# Nanobody variants against tetrahydromethanopterin S-methyltransferase subunit A

The target is tetrahydromethanopterin S-methyltransferase subunit A from Nitrososphaerota.

Target sequence (possibly a single domain): MANITFIKKLENIAGRLCEILIPIKDEYFIGKGKTVAICTLSSMDLLQTIARTEGVMNRILIVGRLLSENKGIDTLIKFTLKHPELRYIVVCGNDVKGHQSGQALLSLYRNGVSRDSKIIGATGPQPFLTHLHADIESFRKQITIYDLIKCGELETVKATLSSFGH

Starting nanobody, numbered sequentially along the chain: QVKLEESGGGLVQAGRSLRLSCAASEHLSSFKFIGWFRQAPGKERESVAVIHWFNGRISYADSVKGRFTISRDNAKKTLYLQMNSLKPEDTAVYYCAALGSSDNGPVSWGQGTQVTVSS

This is the structural model for those sequences.
């Protein structure tokens, strides 16, 4: 019990120090495409399966996990705005227990934020974003999110990517 | 699970037309997407023409733009693919496929219908 709690605190507080002592497991993989990102939420096995699939990686810009309803989403917004050709985000895999980062991302897309930058309808504990509201709105206009939460099946992800055309 | 049944395939000479039909067991508005995919021998399955439920957007593969038209008859729960100016490279098994709006997978596939275009 205490060891698990301490490890999570260590990851949050000493993230930069852990890069030297313990390899960072926050994996993402860059593809050769421009218009699609894949977010596998908490699902590491699906992330790795996608990363090994050349046909998928040739089509997409990036695949990675989304682990928090605040910092993870802030990072995704920043990344999206830096890549103006990005049009689609496919959200798949199992949502993050407690944080519900996938639910938060879908809520952001559907509902936006309140005046204090709280994601409207998010159920995670700290769903507050740090971007300007204008940047959040630019993000929401730029992309379409496909909800495949709980889908761990590669063939469904591939068919969804193909449905976007080229 | 949604049932999808394709029909209308066959052998046709290059330059001619075919129309494919896909009968769905559910209302066409029940899908995140529904569309036509094809698989030529030795190649991976690719999208041909797809209707996206959320925004009604239609996507076409570059190789078929201007020649193929996807359409639907909601009352008959039927999706169509009009294929004009057919080329030998259009030879493939054509599949109807759909992803449900309330289910996040798996994609439902029809049995496929063969289209063969002779020169």
């Amino acid at each position: 019990m205490a060891n698990i709690t301490f490890i999570k605190k260590l990851e949050n507080i000493a993230g930069r120090l852990c890069e030297i002592l313990i390899p960072i497991k926050d994996e993402y993989f860059i593809g050769k495409g421009k218009t699609v990102a894949i977010c596998t939420l908490s699902s590491m096995d699906l992330l790795q399966t996608i990363a090994r699939t050349e046909g998928v990686m040739n089509r997409i810009l990036i695949v990675g996990r989304l682990l928090s309803e605040n910092k993870g989403i802030d990072t995704l917004i920043k990344f999206t705005l830096k890549h103006p050709e990005l049009r689609y985000i496919v959200v798949c895999g199992n949502d993050v227990k407690g944080h519900q980062s996938g639910q938060a991302l879908l809520s952001l897309y559907r509902n936006g934020v309140s005046r204090d930058s709280k994601i409207i309808g998010a159920t995670g504990p700290q769903p507050f974003l740090t971007h300007l509201h204008a940047d959040i709105e630019s993000f929401r206009k730029q992309i379409t999110i496909y909800d495949l939460i709980k889908c761990g099946e590669l063939e469904t992800v591939k068919a969804t990517l193909s449905s976007f055309g080229h | 699970q949604v049932k999808l049944e394709e029909s209308g395939g066959g052998l046709v000479q290059a330059g001619r037309s075919l129309r494919l039909s896909c009968a769905a067991s559910e209302h066409l508005s029940s899908f995140k997407f529904i569309g036509w995919f094809r698989q030529a021998p030795g190649k991976e399955r690719e999208s041909v023409a797809v209707i996206h439920w959320f925004n009604g957007r239609i996507s076409y593969a570059d190789s078929v733009k201007g020649r193929f038209t996807i359409s639907r008859d909601n009352a008959k729960k039927t999706l169509y693919l009009q294929m004009n100016s057919l080329k030998p490279e259009d030879t493939a098994v054509y599949y109807c496929a759909a992803l449900g709006s309330s289910d996040n997978g798996p994609v439902s596939w029809g049995q496929g219908t063969q289209v063969t275009v002779s020169s």

All structures and binding outcomes here are computed predictions, not measurements.

## p.Pro106Arg

The first variant put arginine in place of the binder's CDR3 Pro106, which grazed target Glu153 and Thr156. Predicted binding was weaker than for the starting design, which remained the incumbent, the best so far. No reliable pose emerged. Arginine might have paired with Glu153, but losing proline's backbone restraint may have mattered more in this loop.

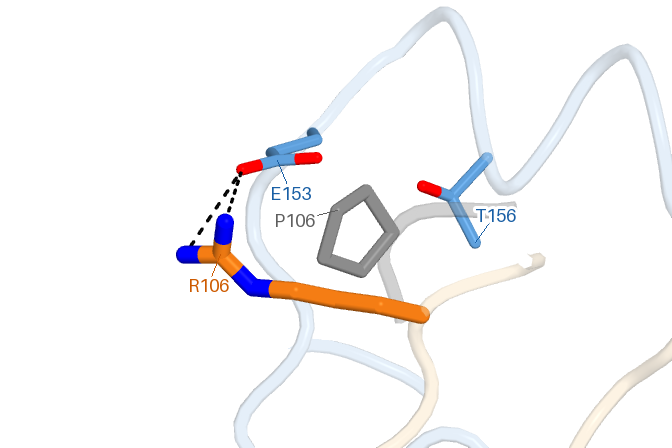
The p.Pro106Arg change near target Glu153 and Thr156, with the old side chain gray, the new one orange and target residues blue. Here and below, any dashes link polar atoms that lie close in one sampled model; only those that persist from model to model count as bonds in the text.

## p.Lys32Leu, p.Asn104Pro and p.Gly105Pro

Binder Lys32, in CDR1, lightly touched target Tyr146 and Asp147. In CDR3, Asn104 hydrogen-bonded to target Asp147 and the Ile149 backbone and lay against Leu148, while Gly105 brushed Thr156.

The modelled interface deteriorated, and the incumbent stayed. The pose was uncertain. Proline cannot reproduce asparagine's hydrogen bonds, and three consecutive prolines may have overconstrained the loop, but no single change could be blamed.

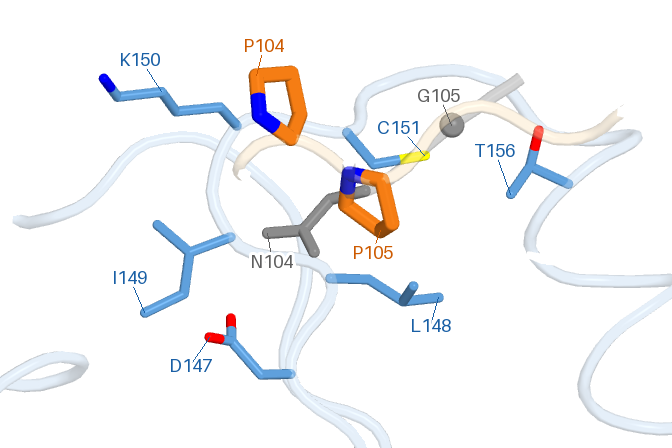
The p.Asn104Pro and p.Gly105Pro changes, overlaid on the earlier pose, near target Asp147, Leu148, Ile149 and Thr156.

## p.Phe54Leu, p.Leu99Ile and p.Pro106Tyr

All three original binder residues made only glancing contacts: Phe54 in CDR2 with target Tyr109, Leu99 in CDR3 with Leu148, Thr156 and Thr160, and Pro106 with Glu153 and Thr156.

This variant was expected to be a much weaker binder and was dropped. It had no dependable pose, and such light contacts did not explain so large a loss.

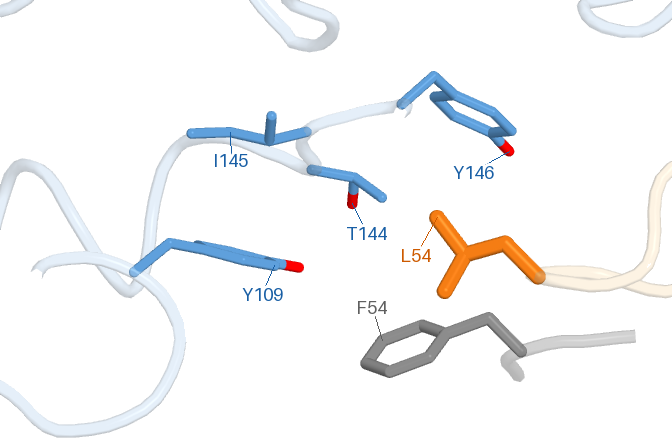
The p.Phe54Leu change beside target Tyr109, Thr144, Ile145 and Tyr146.

## p.Leu28Phe, p.Phe33Trp and p.Pro106Arg

In the binder's CDR1, Leu28 had no consistent target contact, whereas Phe33 rested on target Thr160 and Ser163 in a helix. Pro106 skimmed Glu153 and Thr156.

Predicted binding was essentially unchanged, so the incumbent stood. Trp33 lay against target Ala159 and Thr160, while neither Phe28 nor Arg106 engaged steadily. The pose shifted, costing binder Phe37 its contact with target Ser162 and binder Val107 its backbone hydrogen bond to Thr156. Gains and losses may have cancelled.

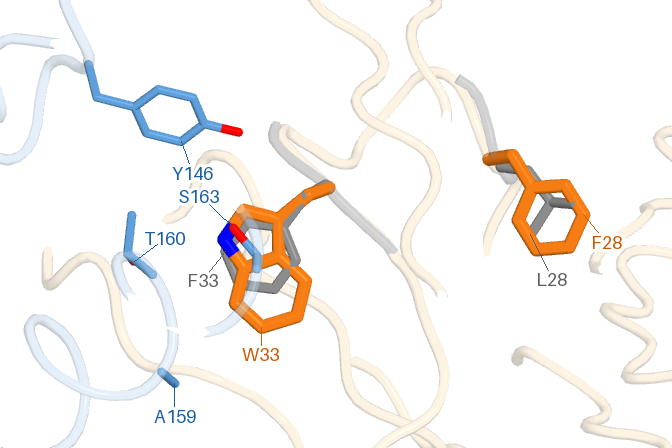
The p.Phe33Trp and p.Leu28Phe changes, shown with target Tyr146, Ala159, Thr160 and Ser163.

## p.Leu99Tyr

Tyrosine replaced binder Leu99, which sat just within reach of target Leu148, Thr156 and Thr160. The modelled interface deteriorated, and leucine stayed. No convincing pose was found; a long, rigid ring may have fitted poorly between the target's loop and helix.

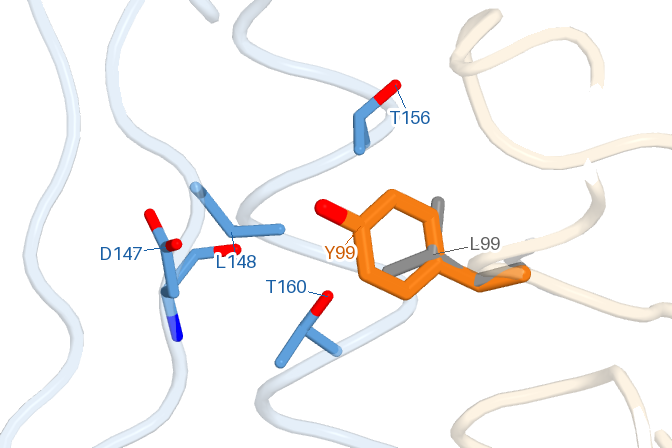
The p.Leu99Tyr change, overlaid on the earlier pose, near target Asp147, Leu148, Thr156 and Thr160.

## p.Leu99Ser

The same binder leucine, with its light contacts to target Leu148, Thr156 and Thr160, became serine. Predicted binding was much weaker, and the variant was set aside. It could not be placed reliably. A small polar group probably lacked the nonpolar bulk needed to fill this space or support CDR3.

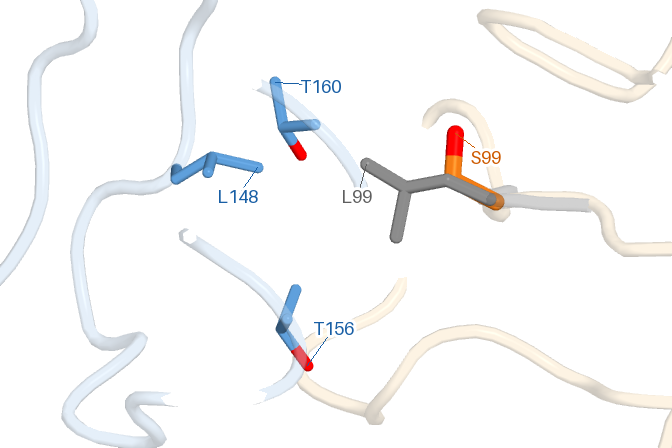
The p.Leu99Ser change, overlaid on the earlier pose, near target Leu148, Thr156 and Thr160.

## p.Pro106Asn

Asparagine took the place of binder Pro106, at the fringe of target Glu153 and Thr156. The result was expected to be a weaker binder, leaving the incumbent in place. The pose was again unresolved. As with arginine alone, added flexibility in this version of CDR3 was a plausible cause.

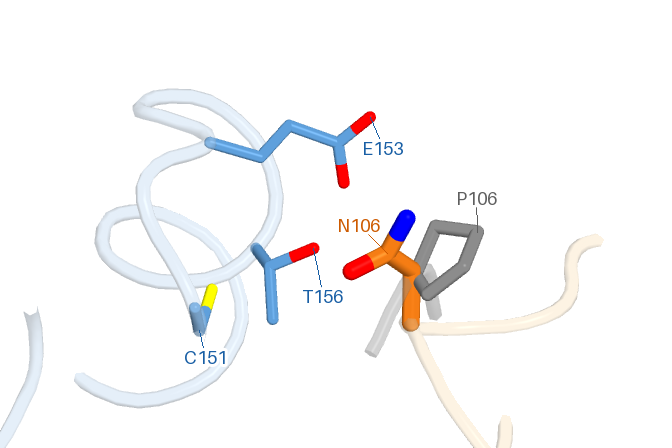
The p.Pro106Asn change, overlaid on the earlier pose, near target Cys151, Glu153 and Thr156.

## p.His52Asp, p.Arg57Leu and p.Ser59Phe

These changes all lay in the binder's CDR2. His52 hydrogen-bonded to target Tyr146 and the Ser163 backbone, and nestled against both residues and Phe164. Arg57 hydrogen-bonded to Tyr88, and Ser59 brushed Ser163, Phe164 and Gly165.

The modelled interface deteriorated sharply, and nothing was kept. No trustworthy pose remained. Aspartate lacks histidine's ring, leucine cannot donate arginine's hydrogen bond, and phenylalanine adds bulk; any of these could have contributed.

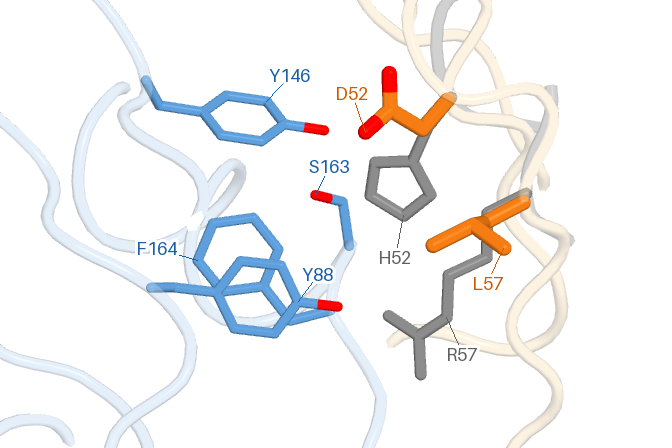
The p.His52Asp and p.Arg57Leu changes, overlaid on the earlier pose, near target Tyr88, Tyr146, Ser163 and Phe164.

## p.Phe33Trp and p.Leu99Val

Binder Phe33, lying on target Thr160 and Ser163, was enlarged, while Leu99, loosely touching Leu148, Thr156 and Thr160, was shortened. Predicted binding was stronger, and this variant became the incumbent.

Trp33 covered target Ala159, Thr160 and Ser163 and hydrogen-bonded to Thr160. Val99 kept leucine's light contacts, and binder Lys32 settled against target Asp147. Tryptophan's broader ring and NH donor plausibly suited the helix, and valine may have made room for it, but neither change was tested alone.

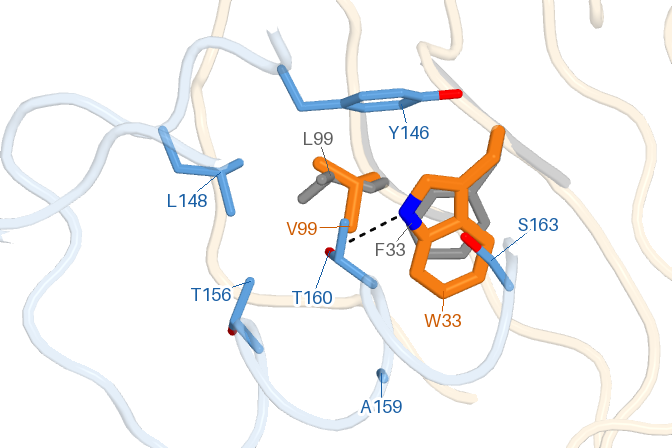
The p.Phe33Trp and p.Leu99Val changes with target Leu148, Thr156, Ala159, Thr160 and Ser163.

## p.Ser59Trp

Binder Ser59, which grazed target Ser163, Phe164 and Gly165, became tryptophan. This variant was expected to be a far weaker binder than the new incumbent and was discarded. Its pose was uncertain. Together with the earlier phenylalanine variant, it suggested little room for an aromatic ring at the helix end.

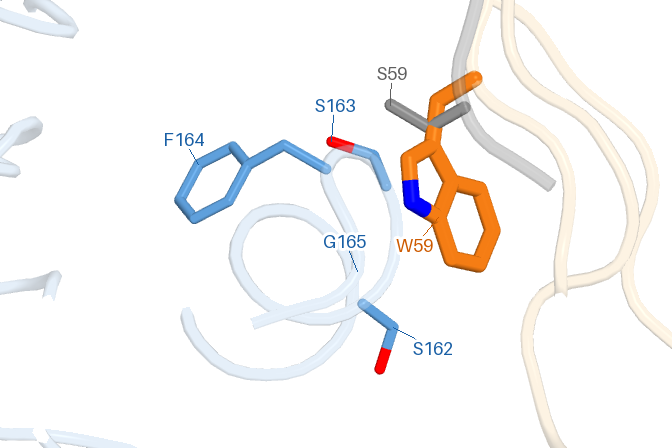
The p.Ser59Trp change beside target Ser162, Ser163, Phe164 and Gly165.

## p.His52Val and p.Arg57Met

Binder His52 lay against target Tyr146, Ser163 and Phe164, hydrogen-bonding to Tyr146 and the Ser163 backbone. Arg57 both leaned on and hydrogen-bonded to target Tyr88.

Predicted binding became much weaker, so both residues stayed. No credible pose formed. Nonpolar replacements probably could not make up for the lost hydrogen bonds, although the two positions were not separated.

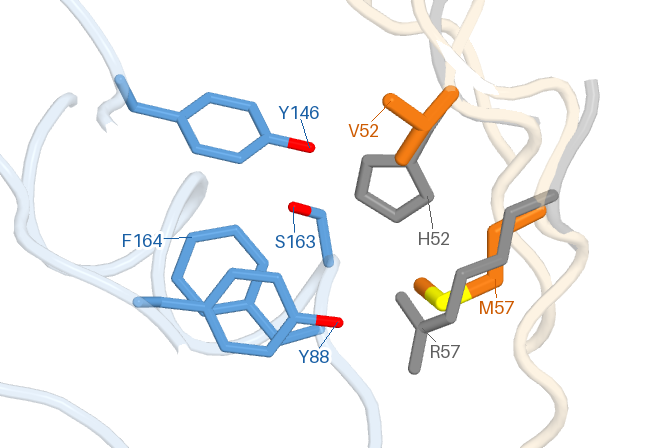
The p.His52Val and p.Arg57Met changes, overlaid on the earlier pose, near target Tyr88, Tyr146, Ser163 and Phe164.

## p.Trp33Asp

Aspartate replaced binder Trp33, which spanned target Ala159, Thr160 and Ser163 and hydrogen-bonded to Thr160. The modelled interface deteriorated severely, and tryptophan was retained. The variant had no reliable pose, likely because a short, charged side chain could not cover this uncharged patch.

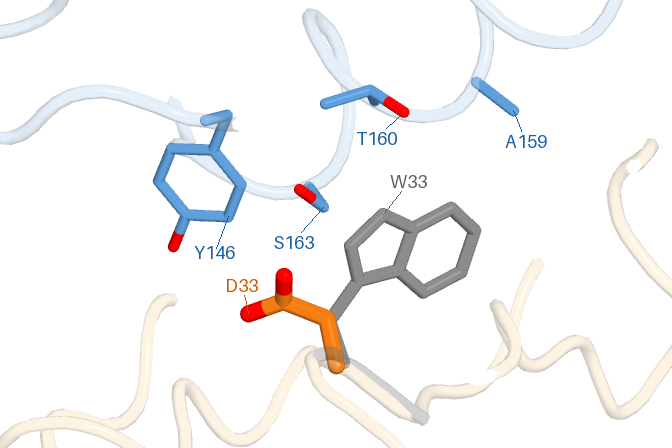
The p.Trp33Asp change, overlaid on the earlier pose, near target Tyr146, Ala159, Thr160 and Ser163.

## p.Val99Asp

Binder Val99, in slight contact with target Leu148, Thr156 and Thr160, became aspartate. Much weaker predicted binding left the incumbent unchanged. The pose was unresolved. As with serine, a polar group seemed ill-suited here, and a carboxylate would be costly to shield from water.

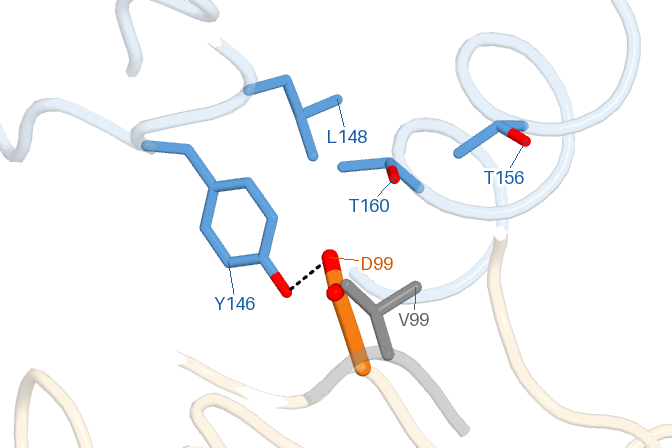
The p.Val99Asp change near target Tyr146, Leu148, Thr156 and Thr160.

## p.Trp33Asn

Asparagine was tried in place of binder Trp33, the ring covering target Ala159, Thr160 and Ser163 and bonding to Thr160. The variant was expected to be a much weaker binder and was not kept. It too lacked a dependable pose. Since asparagine is neutral and can donate hydrogen bonds, the missing ring, more than charge, probably explained both losses at this position.

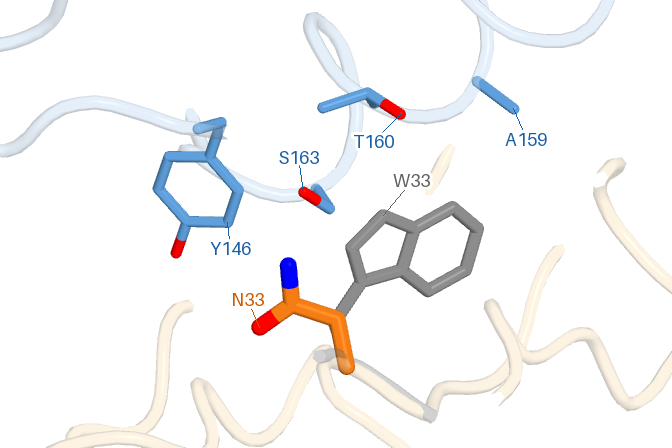
The p.Trp33Asn change, overlaid on the earlier pose, near target Tyr146, Ala159, Thr160 and Ser163.

## p.Lys32Leu

In the incumbent, binder Lys32 lay against target Asp147 and Leu148 and hydrogen-bonded to the Asp147 backbone. With leucine there, the modelled interface improved, and the variant became the incumbent.

Leu32 rested on target Tyr146 and Leu148. Nonpolar contact with these side chains apparently outweighed the lost hydrogen bond. The earlier setback involving this change may therefore have come from the accompanying prolines or the different background.

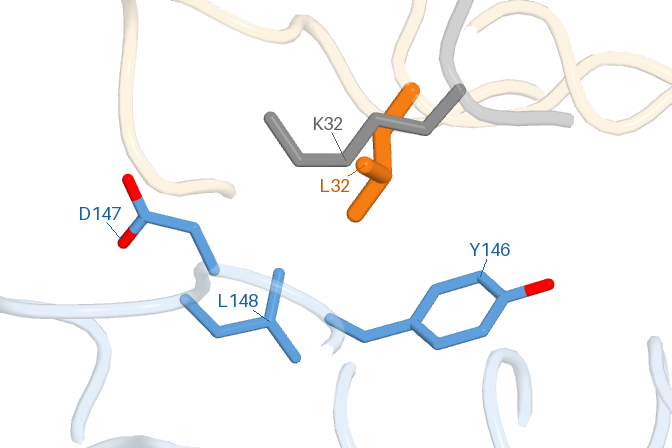
The p.Lys32Leu change beside target Tyr146, Asp147 and Leu148.

## p.Asp103Lys, p.Gly105Pro and p.Pro106Arg

In the binder's CDR3, Asp103 had no lasting target contact, Gly105 brushed target Thr156, and Pro106 grazed Glu153 and Thr156. Predicted binding was stronger, and all three changes were carried forward.

Pro105 sat against target Leu148, while Lys103 only skimmed Ile149 and Lys150, and Arg106 skimmed Glu153 and Thr156. Binder Phe37 gained contact with target Ser163, but binder Ser47 lost a hydrogen bond to Ser162, and Asn104 lost its bond to the Ile149 backbone. Pro105 may have restored the stiffness given up at 106, which would explain why arginine had not helped before. The individual contributions remained unknown.

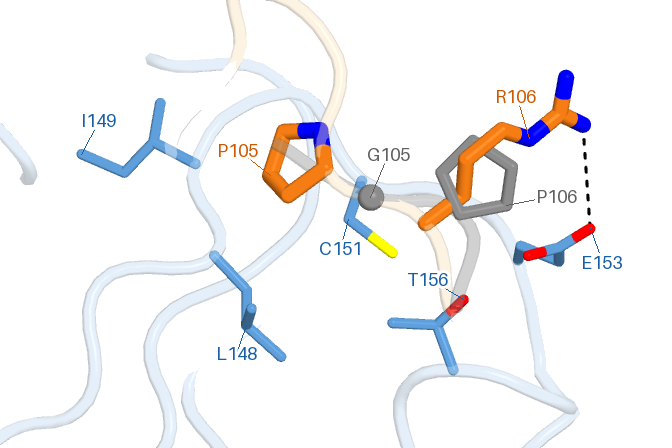
The p.Gly105Pro and p.Pro106Arg changes near target Leu148, Ile149, Glu153 and Thr156.

## The resulting design and the target's preferences

The last incumbent was the best overall, carrying p.Lys32Leu, p.Phe33Trp, p.Leu99Val, p.Asp103Lys, p.Gly105Pro and p.Pro106Arg. Its interface was modelled with confidence, and its predicted binding was far stronger than that of the starting design.

Final sequence: QVKLEESGGGLVQAGRSLRLSCAASEHLSSFLWIGWFRQAPGKERESVAVIHWFNGRISYADSVKGRFTISRDNAKKTLYLQMNSLKPEDTAVYYCAAVGSSKNPRVSWGQGTQVTVSS

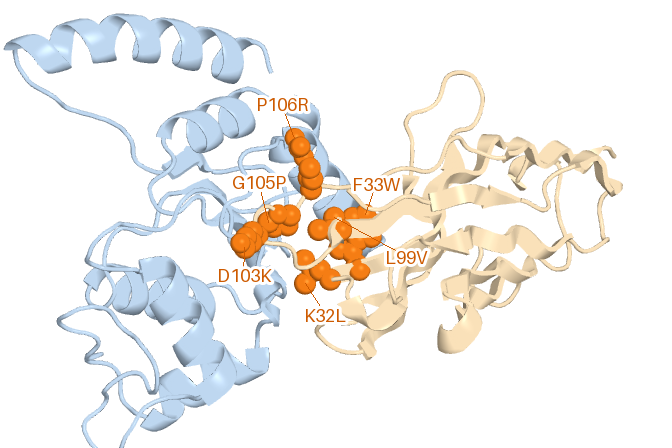
The final complex, with the target pale blue, the binder pale orange and side chains that differ from the start as orange spheres.

The predictions favored broad coverage of the target helix from Glu155 to Phe164. Binder position 33 needed an aromatic ring, with tryptophan in the best designs, and position 99 suited a compact nonpolar residue such as valine. Binder Phe37, Ser47, Val50, Val107 and Trp109 also met this helix but were never varied.

At target Tyr146 and Leu148, the predictions favored leucine at binder position 32. In CDR2 they favored keeping hydrogen-bonding His52 and Arg57, tested only together, against target Tyr146, Ser163 and Tyr88. A small Ser59 also suited the site, finally bonding to the Ser163 backbone. In CDR3, the better designs kept a proline at either 105 or 106.

The predictions argued against short polar residues at binder position 33, polar or aromatic residues at 99, bulky rings at 59, stripping the hydrogen-bonding side chains from 52 and 57, and removing Pro106 on its own.